Changes to a nanobody designed against an HxlR-family regulator

Target, an HxlR-family DNA-binding transcriptional regulator from Chitinophaga: MKAAVNRHPGCDYKGKTRGLNDAMELLQGKWKVLIIAVLCCRGRKRFTELQQEVEGISARMLTRELQVLELNQLVQRTVCSTKPVTVQYEITPYGKTLEQIVMQLMDWGLGHRRRIMSATLSVSSLPDSSPLCAQPDN

Starting binder, a 118-residue nanobody: QVQLQESGGGLVQAGGSLRLSCAASGSIGYADVMGWYRQAPGKEREFVAAIDVSGNTAYADSVKGRFTISRDNAKNTVYLQMNSLKPEDTAVYYCAVYDIERDEIAYWGQGTQVTVSS

Predicted starting complex, target first:
């Protein structure tokens, strides 16, 4: 009997490499994941509201990123007959499937930050006792 | 700069139809949302219909079911098919381009008169 018990049956690395590459190609960059996070967490937004929520993004870059997200069916927009007419953006049902992934990325990132900040503080709080303690000159 | 050229207005009997056109030219690279407003004598200009490059539409309640907005992206032209016209639809109809980045109307056409007689 083969020892299938010793395998990690949920990790089909080679069969999933194309999917990972596609996800990374879409999610890489400074802004797309932040835009997705805002729309998942804060709901439907007008362009200027979304620009305010994603601090530092220029209007030109937000336009470009929203176009990519729309083409990939993650974000949709609605023309609303408000006074004046507005255009609003929201996460699609398909885009919502990224919510848990984005939340897990955020949690992992915060944990990583704590780990690195703790390691940095440990290194910087170690005293260099050799030169100070070894130099009792008279 | 964006230039808007409207056409298709005129005089029509109640119950009739007209089709308005608005061709946009110039630097319209992100003229993504185009639409129509109208202004009757002594009234404020009011929203009629809008459409984006993807075909998403919005209509004023007063025209739903009677008016249809469409666009030809290759020609940067929007159309307003107006059916079952009523005297209350009499107005100057203005083409407009909405600036998504500023949340405002960026450009207006000169207007075309639509007159619906009883």
């Amino acid at each position: 009997m083969k020892a299938a018990v010793n395998r990690h049956p949920g990790c089909d690395y080679k069969g999933k490499t194309r999917g990972l590459n596609d996800a990374m190609e879409l999610l890489q960059g400074k802004w797309k994941v932040l835009i997705i996070a805002v729309l998942c967490c804060r709901g439907r937004k007008r362009f200027t509201e979304l620009q305010q929520e994603v601090e530092g993004i220029s209007a030109r870059m937000l336009t470009r990123e929203l176009q990519v997200l729309e083409l990939n069916q993650l974000v949709q927009r609605t023309v609303c007959s408000t006074k004046p007419v507005t255009v609003q953006y929201e996460i699609t049902p398909y885009g919502k499937t990224l919510e848990q992934i984005v939340m897990q990325l955020m949690d992992w990132g915060l944990g990583h930050r704590r780990r690195i900040m703790s390691a940095t503080l440990s290194v910087s709080s170690l005293p260099d006792s050799s030169p100070l303690c070894a130099q009792p000159d008279n | 700069q964006v230039q808007l050229q409207e056409s298709g207005g005129g005089l029509v009997q109640a119950g009739g139809s007209l089709r308005l056109s608005c061709a946009a030219s110039g630097s319209i690279g992100y003229a993504d949302v185009m639409g129509w407003y109208r202004q009757a004598p002594g009234k404020e200009r009011e929203f009629v219909a809008a459409i984006d490059v993807s075909g998403n539409t919005a209509y004023a309640d007063s025209v739903k079911g009677r008016f249809t907005i469409s666009r030809d992206n290759a020609k940067n032209t929007v159309y307003l098919q107006m059916n079952s016209l009523k005297p209350e639809d009499t107005a100057v109809y203005y083409c407009a381009v909405y600036d998504i980045e500023r949340d405002e109307i960026a450009y207006w056409g000169q207007g075309t008169q639509v007159t619906v007689s009883s």

The target site comprises helix residues F47, T48, A59, T63, L66, Q67 and E70, strand residues R77, V79, T86, V87 and Y89, and loop residues R46, S81, P84 and V85. Numbering is sequential along each chain and follows no antibody scheme. All structures and binding effects described here are computed, not measured.

The first mutant carries D103T in CDR3. Binder D103 forms a salt bridge with target R46 and lies against target T48, to which it hydrogen-bonds. Predicted binding goes down, and the starting design is retained. The mutant cannot be placed reliably, but a neutral threonine presumably forfeits the charge pairing.

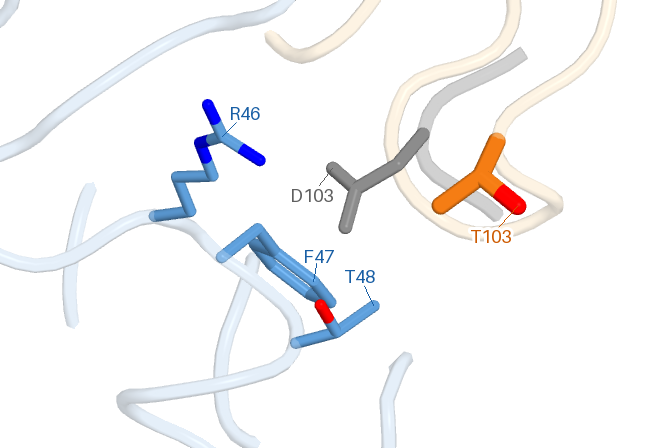
D103T near target R46, F47 and T48, with the old side chain gray, the new one orange and target residues blue. Throughout, dashed lines are the polar contacts of just the one model drawn; the description keeps to bonds found in a majority of the models.

A31N changes a CDR1 alanine that has no lasting target contact. It leaves the nanobody a stronger predicted binder and is carried forward. N31 hydrogen-bonds to target T63. Neighboring binder Y30 now meets target R77, bonds to it through the backbone and hydrogen-bonds to target E70, while binder D32 loses its salt bridge to R77. CDR1 appears to settle into a more favorable arrangement.

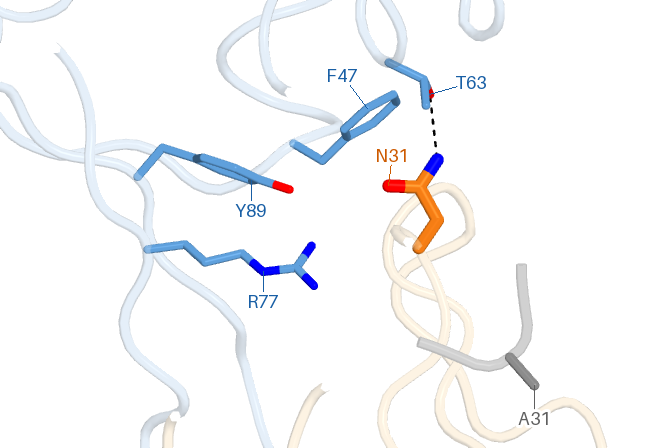
A31N near target F47, T63, R77 and Y89, with the old binder laid onto the new pose.

D32L and T57S replace a CDR1 aspartate that now lacks a steady partner and a CDR2 threonine that grazes target V79. Computed affinity improves, and both changes are kept. L32 finds no steady partner either, and S57 also only grazes V79, so the contacts do not explain the gain.

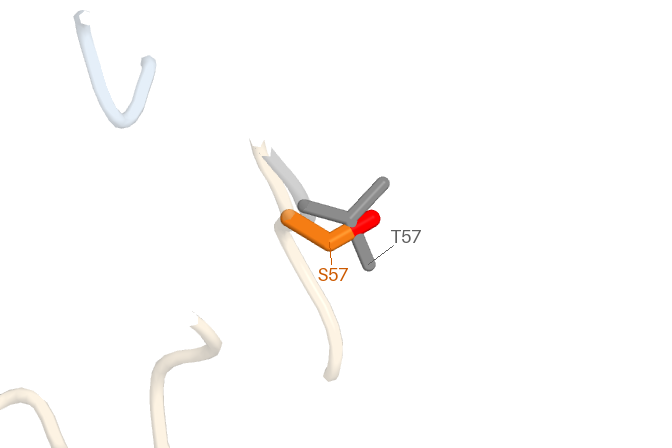
T57S, with no target residue close enough to be drawn.

N56H and E101L alter a CDR2 residue at the fringe of target E70, R77 and V79, and a CDR3 residue resting on target F47. Judged against the best design so far, the modelled hold is about as firm, and neither change is kept. Both new residues repeat the old contacts, which suggests that the contact with target F47 needs no charge.

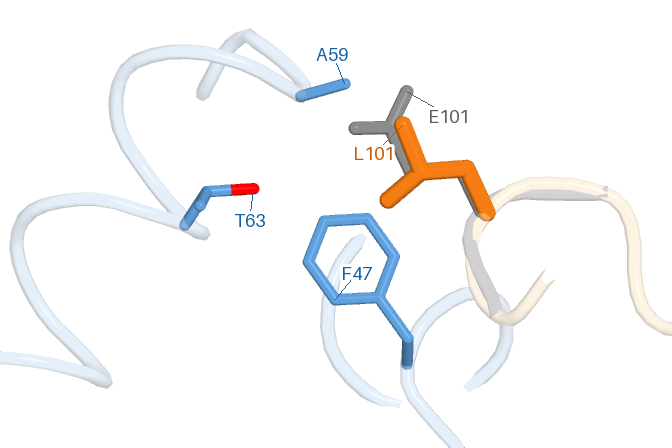
E101L near target F47, A59 and T63.

D52P and Y98D come together. In CDR2, D52 lies against target R77 in a salt bridge, while Y98 in CDR3 covers target V85, T86 and V87. Predicted binding goes down sharply, and the pair is discarded. No dependable pose emerges. Losing the salt bridge, constraining the backbone with proline or placing a charge beside valines could each contribute.

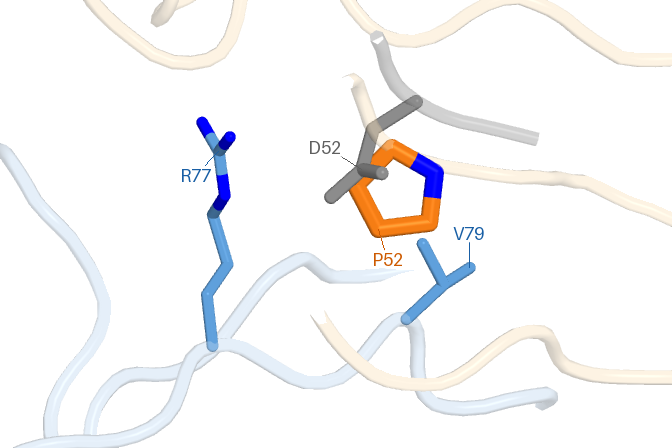
D52P near target R77 and V79.

D52Q and E101F replace the binder's acidic partner for target R77 and the glutamate against target F47. They leave a much weaker predicted binder and are dropped. The mutant's placement is uncertain. Glutamine cannot form the salt bridge, a plausible cost, although the bulky phenylalanine may share the blame.

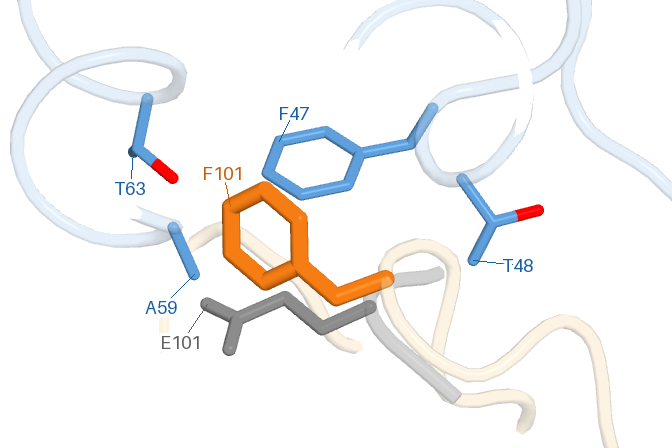
E101F near target F47, T48, A59 and T63, with the mutant laid onto the earlier design's pose.

Y98G, on its own, removes the binder ring that covers target V85, T86 and V87. Computed affinity declines, so Y98 stays. G98 makes no persistent contact, and a new one between binder I105 and target P84 does not compensate. The tyrosine probably contributes by burying this largely nonpolar patch.

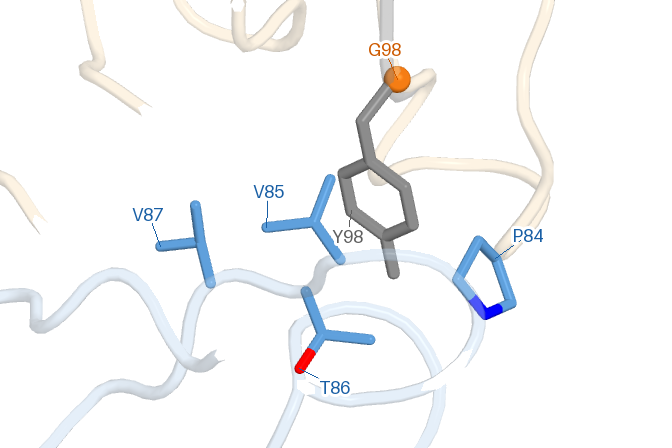
Y98G near target P84, V85, T86 and V87.

D52E lengthens the acid paired with target R77, and I100L reshapes a CDR3 side chain lying against target F47 and V87. The modelled hold is looser than that of the best design so far, which stands. E52 keeps the salt bridge and also touches target V79, whereas L100 retains V87 but loses F47. The lost aromatic contact may matter, though the two changes are not separated.

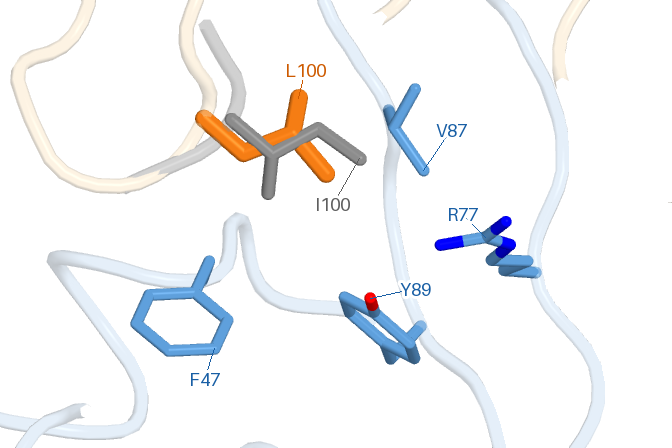
I100L near target F47, R77, V87 and Y89.

N31D puts a charge on the binder residue that hydrogen-bonds to target T63. Predicted binding falls steeply, and N31 is retained. D31 leaves T63 for a salt bridge with target R77, and binder Y30 loses its contact with T63 and its bonds to target E70 and R77. Gains by binder V33 and D103, at target V87 and T48 respectively, do not make up the difference. The charge seems to pull CDR1 out of position, so an added salt bridge need not help.

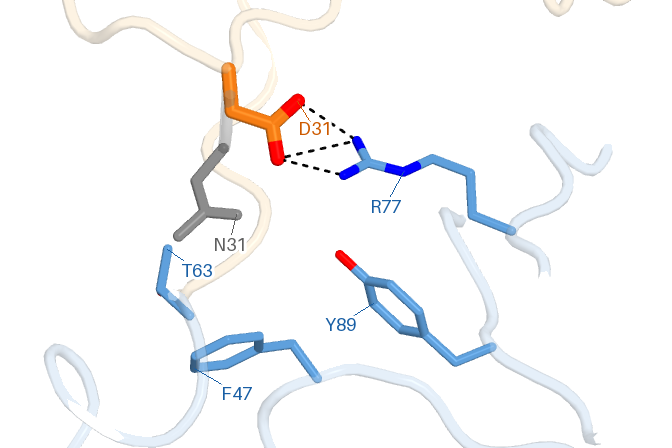
N31D near target F47, T63, R77 and Y89.

Y30E and N31H change adjacent CDR1 residues. Y30 touches target T63, Q67 and R77 and bonds to E70 and R77, while N31 bonds to T63. The pair leaves a far weaker predicted binder and is rejected. E30 keeps only the backbone bond to R77, and H31 has no stable partner. Stripping both side-chain contributions from this loop is the likely cause.

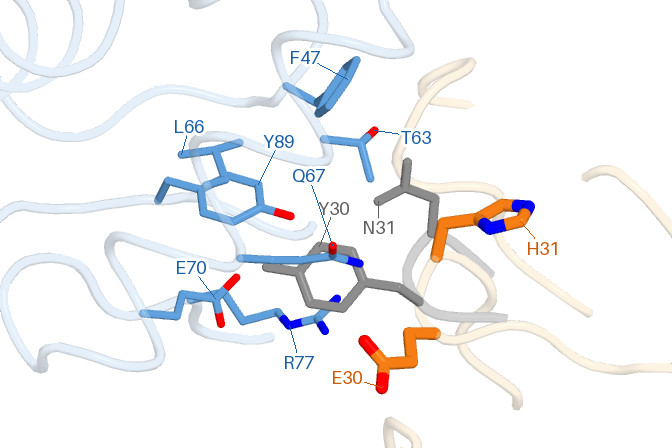
Y30E and N31H near target T63, Q67, E70 and R77.

Y30R and N31M replace the same two residues, whose side chains bond to target E70 and T63. Computed affinity declines, and neither is adopted. R30 touches target Q67, forms a salt bridge with E70 and keeps the backbone bond to target R77, but brings its positive charge close to that arginine. M31 rests on target F47 and T63 without a hydrogen bond. Repulsion and the missing bond may outweigh the new contacts.

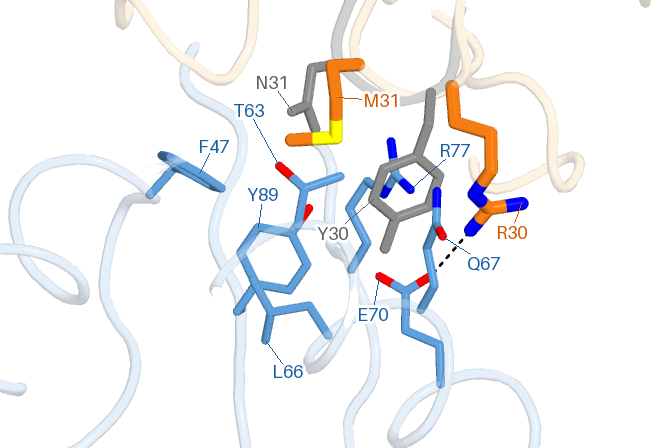
Y30R and N31M near target F47, T63, Q67, E70 and R77.

V53I enlarges a CDR2 residue that skims target R77, and Y98W enlarges the ring over target V85, T86 and V87. Against the best design so far, the modelled hold is looser, and both are set aside. I53 still skims R77, W98 retains only V85, and binder D103 no longer packs against target T48. Tryptophan probably fits the patch less well, though V53I may also contribute.

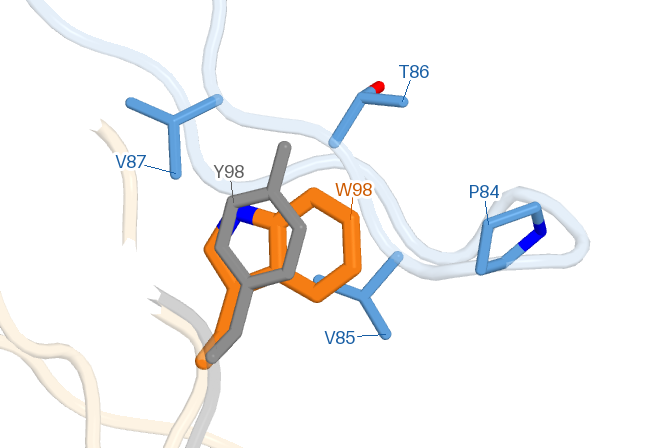
Y98W near target P84, V85, T86 and V87.

D103R reverses the charge of the binder residue that pairs with target R46 and bonds to target T48. Predicted binding goes down greatly, so D103 stays. No trustworthy pose is available, but repulsion from R46 is a reasonable inference. Together with D103T, this points to a preference for an acid here.

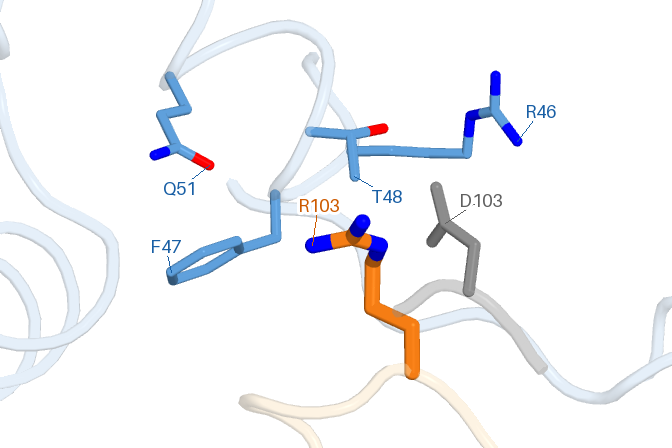
D103R near target R46, F47, T48 and Q51.

V33F and I100Y introduce two aromatic rings. V33 in CDR1 lightly brushes target V79 and V87, and binder I100 lies against target F47 and V87. The changes leave a much weaker predicted binder and are not kept. The complex cannot be modelled with confidence. Two larger residues near V87 may crowd the interface.

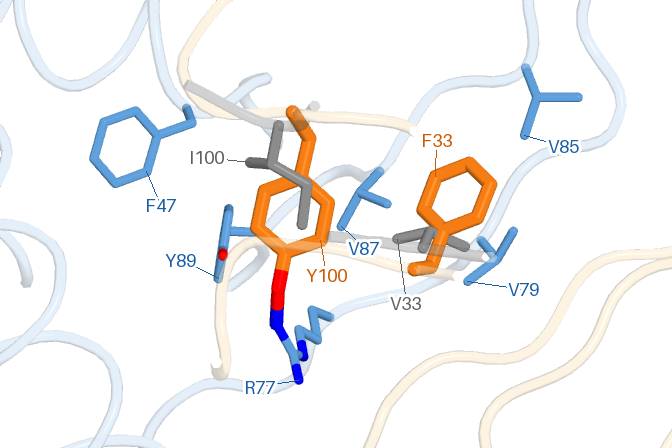
I100Y and V33F near target F47, V79, V87 and Y89.

Y59R changes a CDR2 residue in marginal contact with target S81, and I100Q makes the side chain against target F47 and V87 polar. Computed affinity improves, and both changes are carried forward. R59 remains marginal. Q100 keeps F47 and trades V87 for target Y89, to which it hydrogen-bonds. Binder Y30 also gains packing and a hydrogen bond with Y89, and binder E101 reaches target A59, while binder D103 loses its bond to target T48. The bonds around Y89 are a likely source of the gain, although neither change is tested alone.

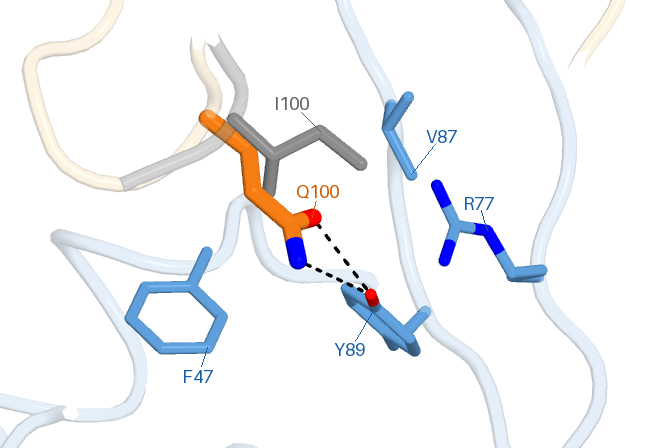
I100Q near target F47, R77, V87 and Y89.

N31H and Q100L replace the binder amides that hydrogen-bond to target T63 and Y89. The modelled hold is far looser than that of the best design so far, and both amides stay. H31 scarcely reaches T63, and L100 rests on target F47 and V87. Binder Y30 loses Y89, and binder Y37 loses its bond to the backbone of target V85. New bonds from binder N56 to target E70 and from binder E101 to T63 apparently cannot replace those lost.

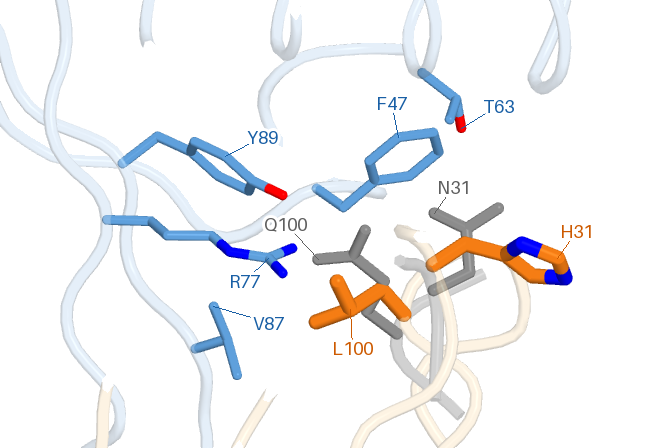
Q100L and N31H near target F47, T63, V87 and Y89.

Y30L is combined with N56W. Binder Y30 now touches target T63, L66, Q67, E70, R77 and Y89, bonding to E70, R77 and Y89, and binder N56 bonds to the backbone of R77. The pair leaves a far weaker predicted binder and is discarded. L30 retains only T63 and Q67, and W56 leans on R77 without the bond. The binder's own F47 shifts from target S81 and V85 to V79, and binder Y37 trades its bond to V85 for packing. Losing the polar anchors may let the whole nanobody slip.

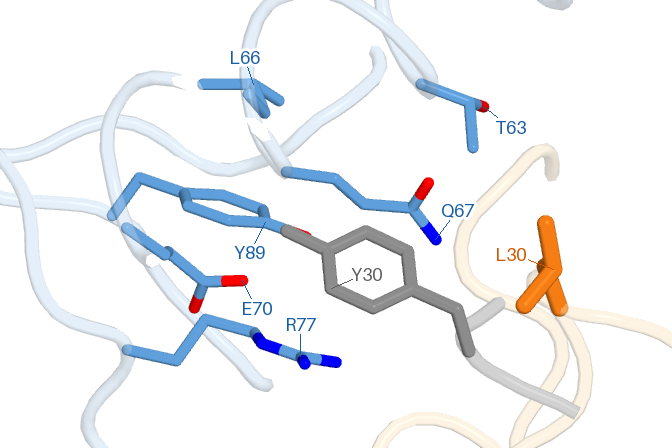
Y30L near target T63, L66, Q67, E70, R77 and Y89.

The best design overall carries A31N, D32L, T57S, Y59R and I100Q. It is predicted to bind far better than the starting design, through a confidently modelled interface.

Final sequence: QVQLQESGGGLVQAGGSLRLSCAASGSIGYNLVMGWYRQAPGKEREFVAAIDVSGNSARADSVKGRFTISRDNAKNTVYLQMNSLKPEDTAVYYCAVYDQERDEIAYWGQGTQVTVSS

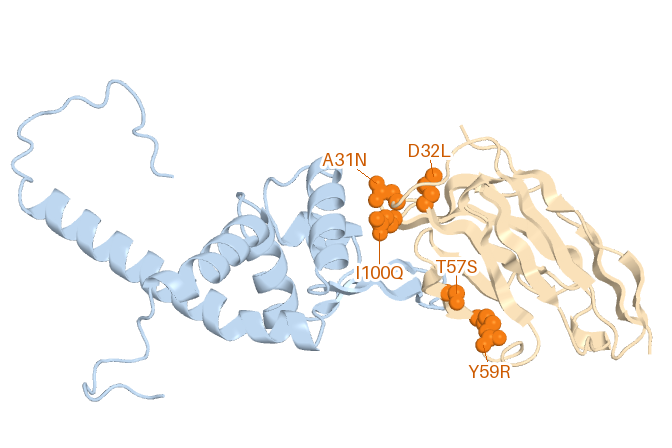
The final complex, with the target pale blue, the binder pale orange and side chains that differ from the start as orange spheres.

The predictions favor neutral hydrogen-bonding side chains facing target T63, E70 and Y89: tyrosine at binder position 30, asparagine at 31 and glutamine at 100. They favor aspartates at 52 and 103, opposite target R77 and R46, and tyrosine at 98 across target V85 to V87. Binder V33, Y37, F47, N56 and A58 add support along the target's strands and adjoining loop, and position 101 appears to accept glutamate or leucine against target F47. The predictions disfavor an acid at 31, loss of the acid at 103 and removal of the ring at 98. On the less direct evidence of paired changes, they also argue against replacing Y30 or D52, and against histidine at 31, tryptophan at 98, leucine at 100 or aromatic rings at 33 and 100 together.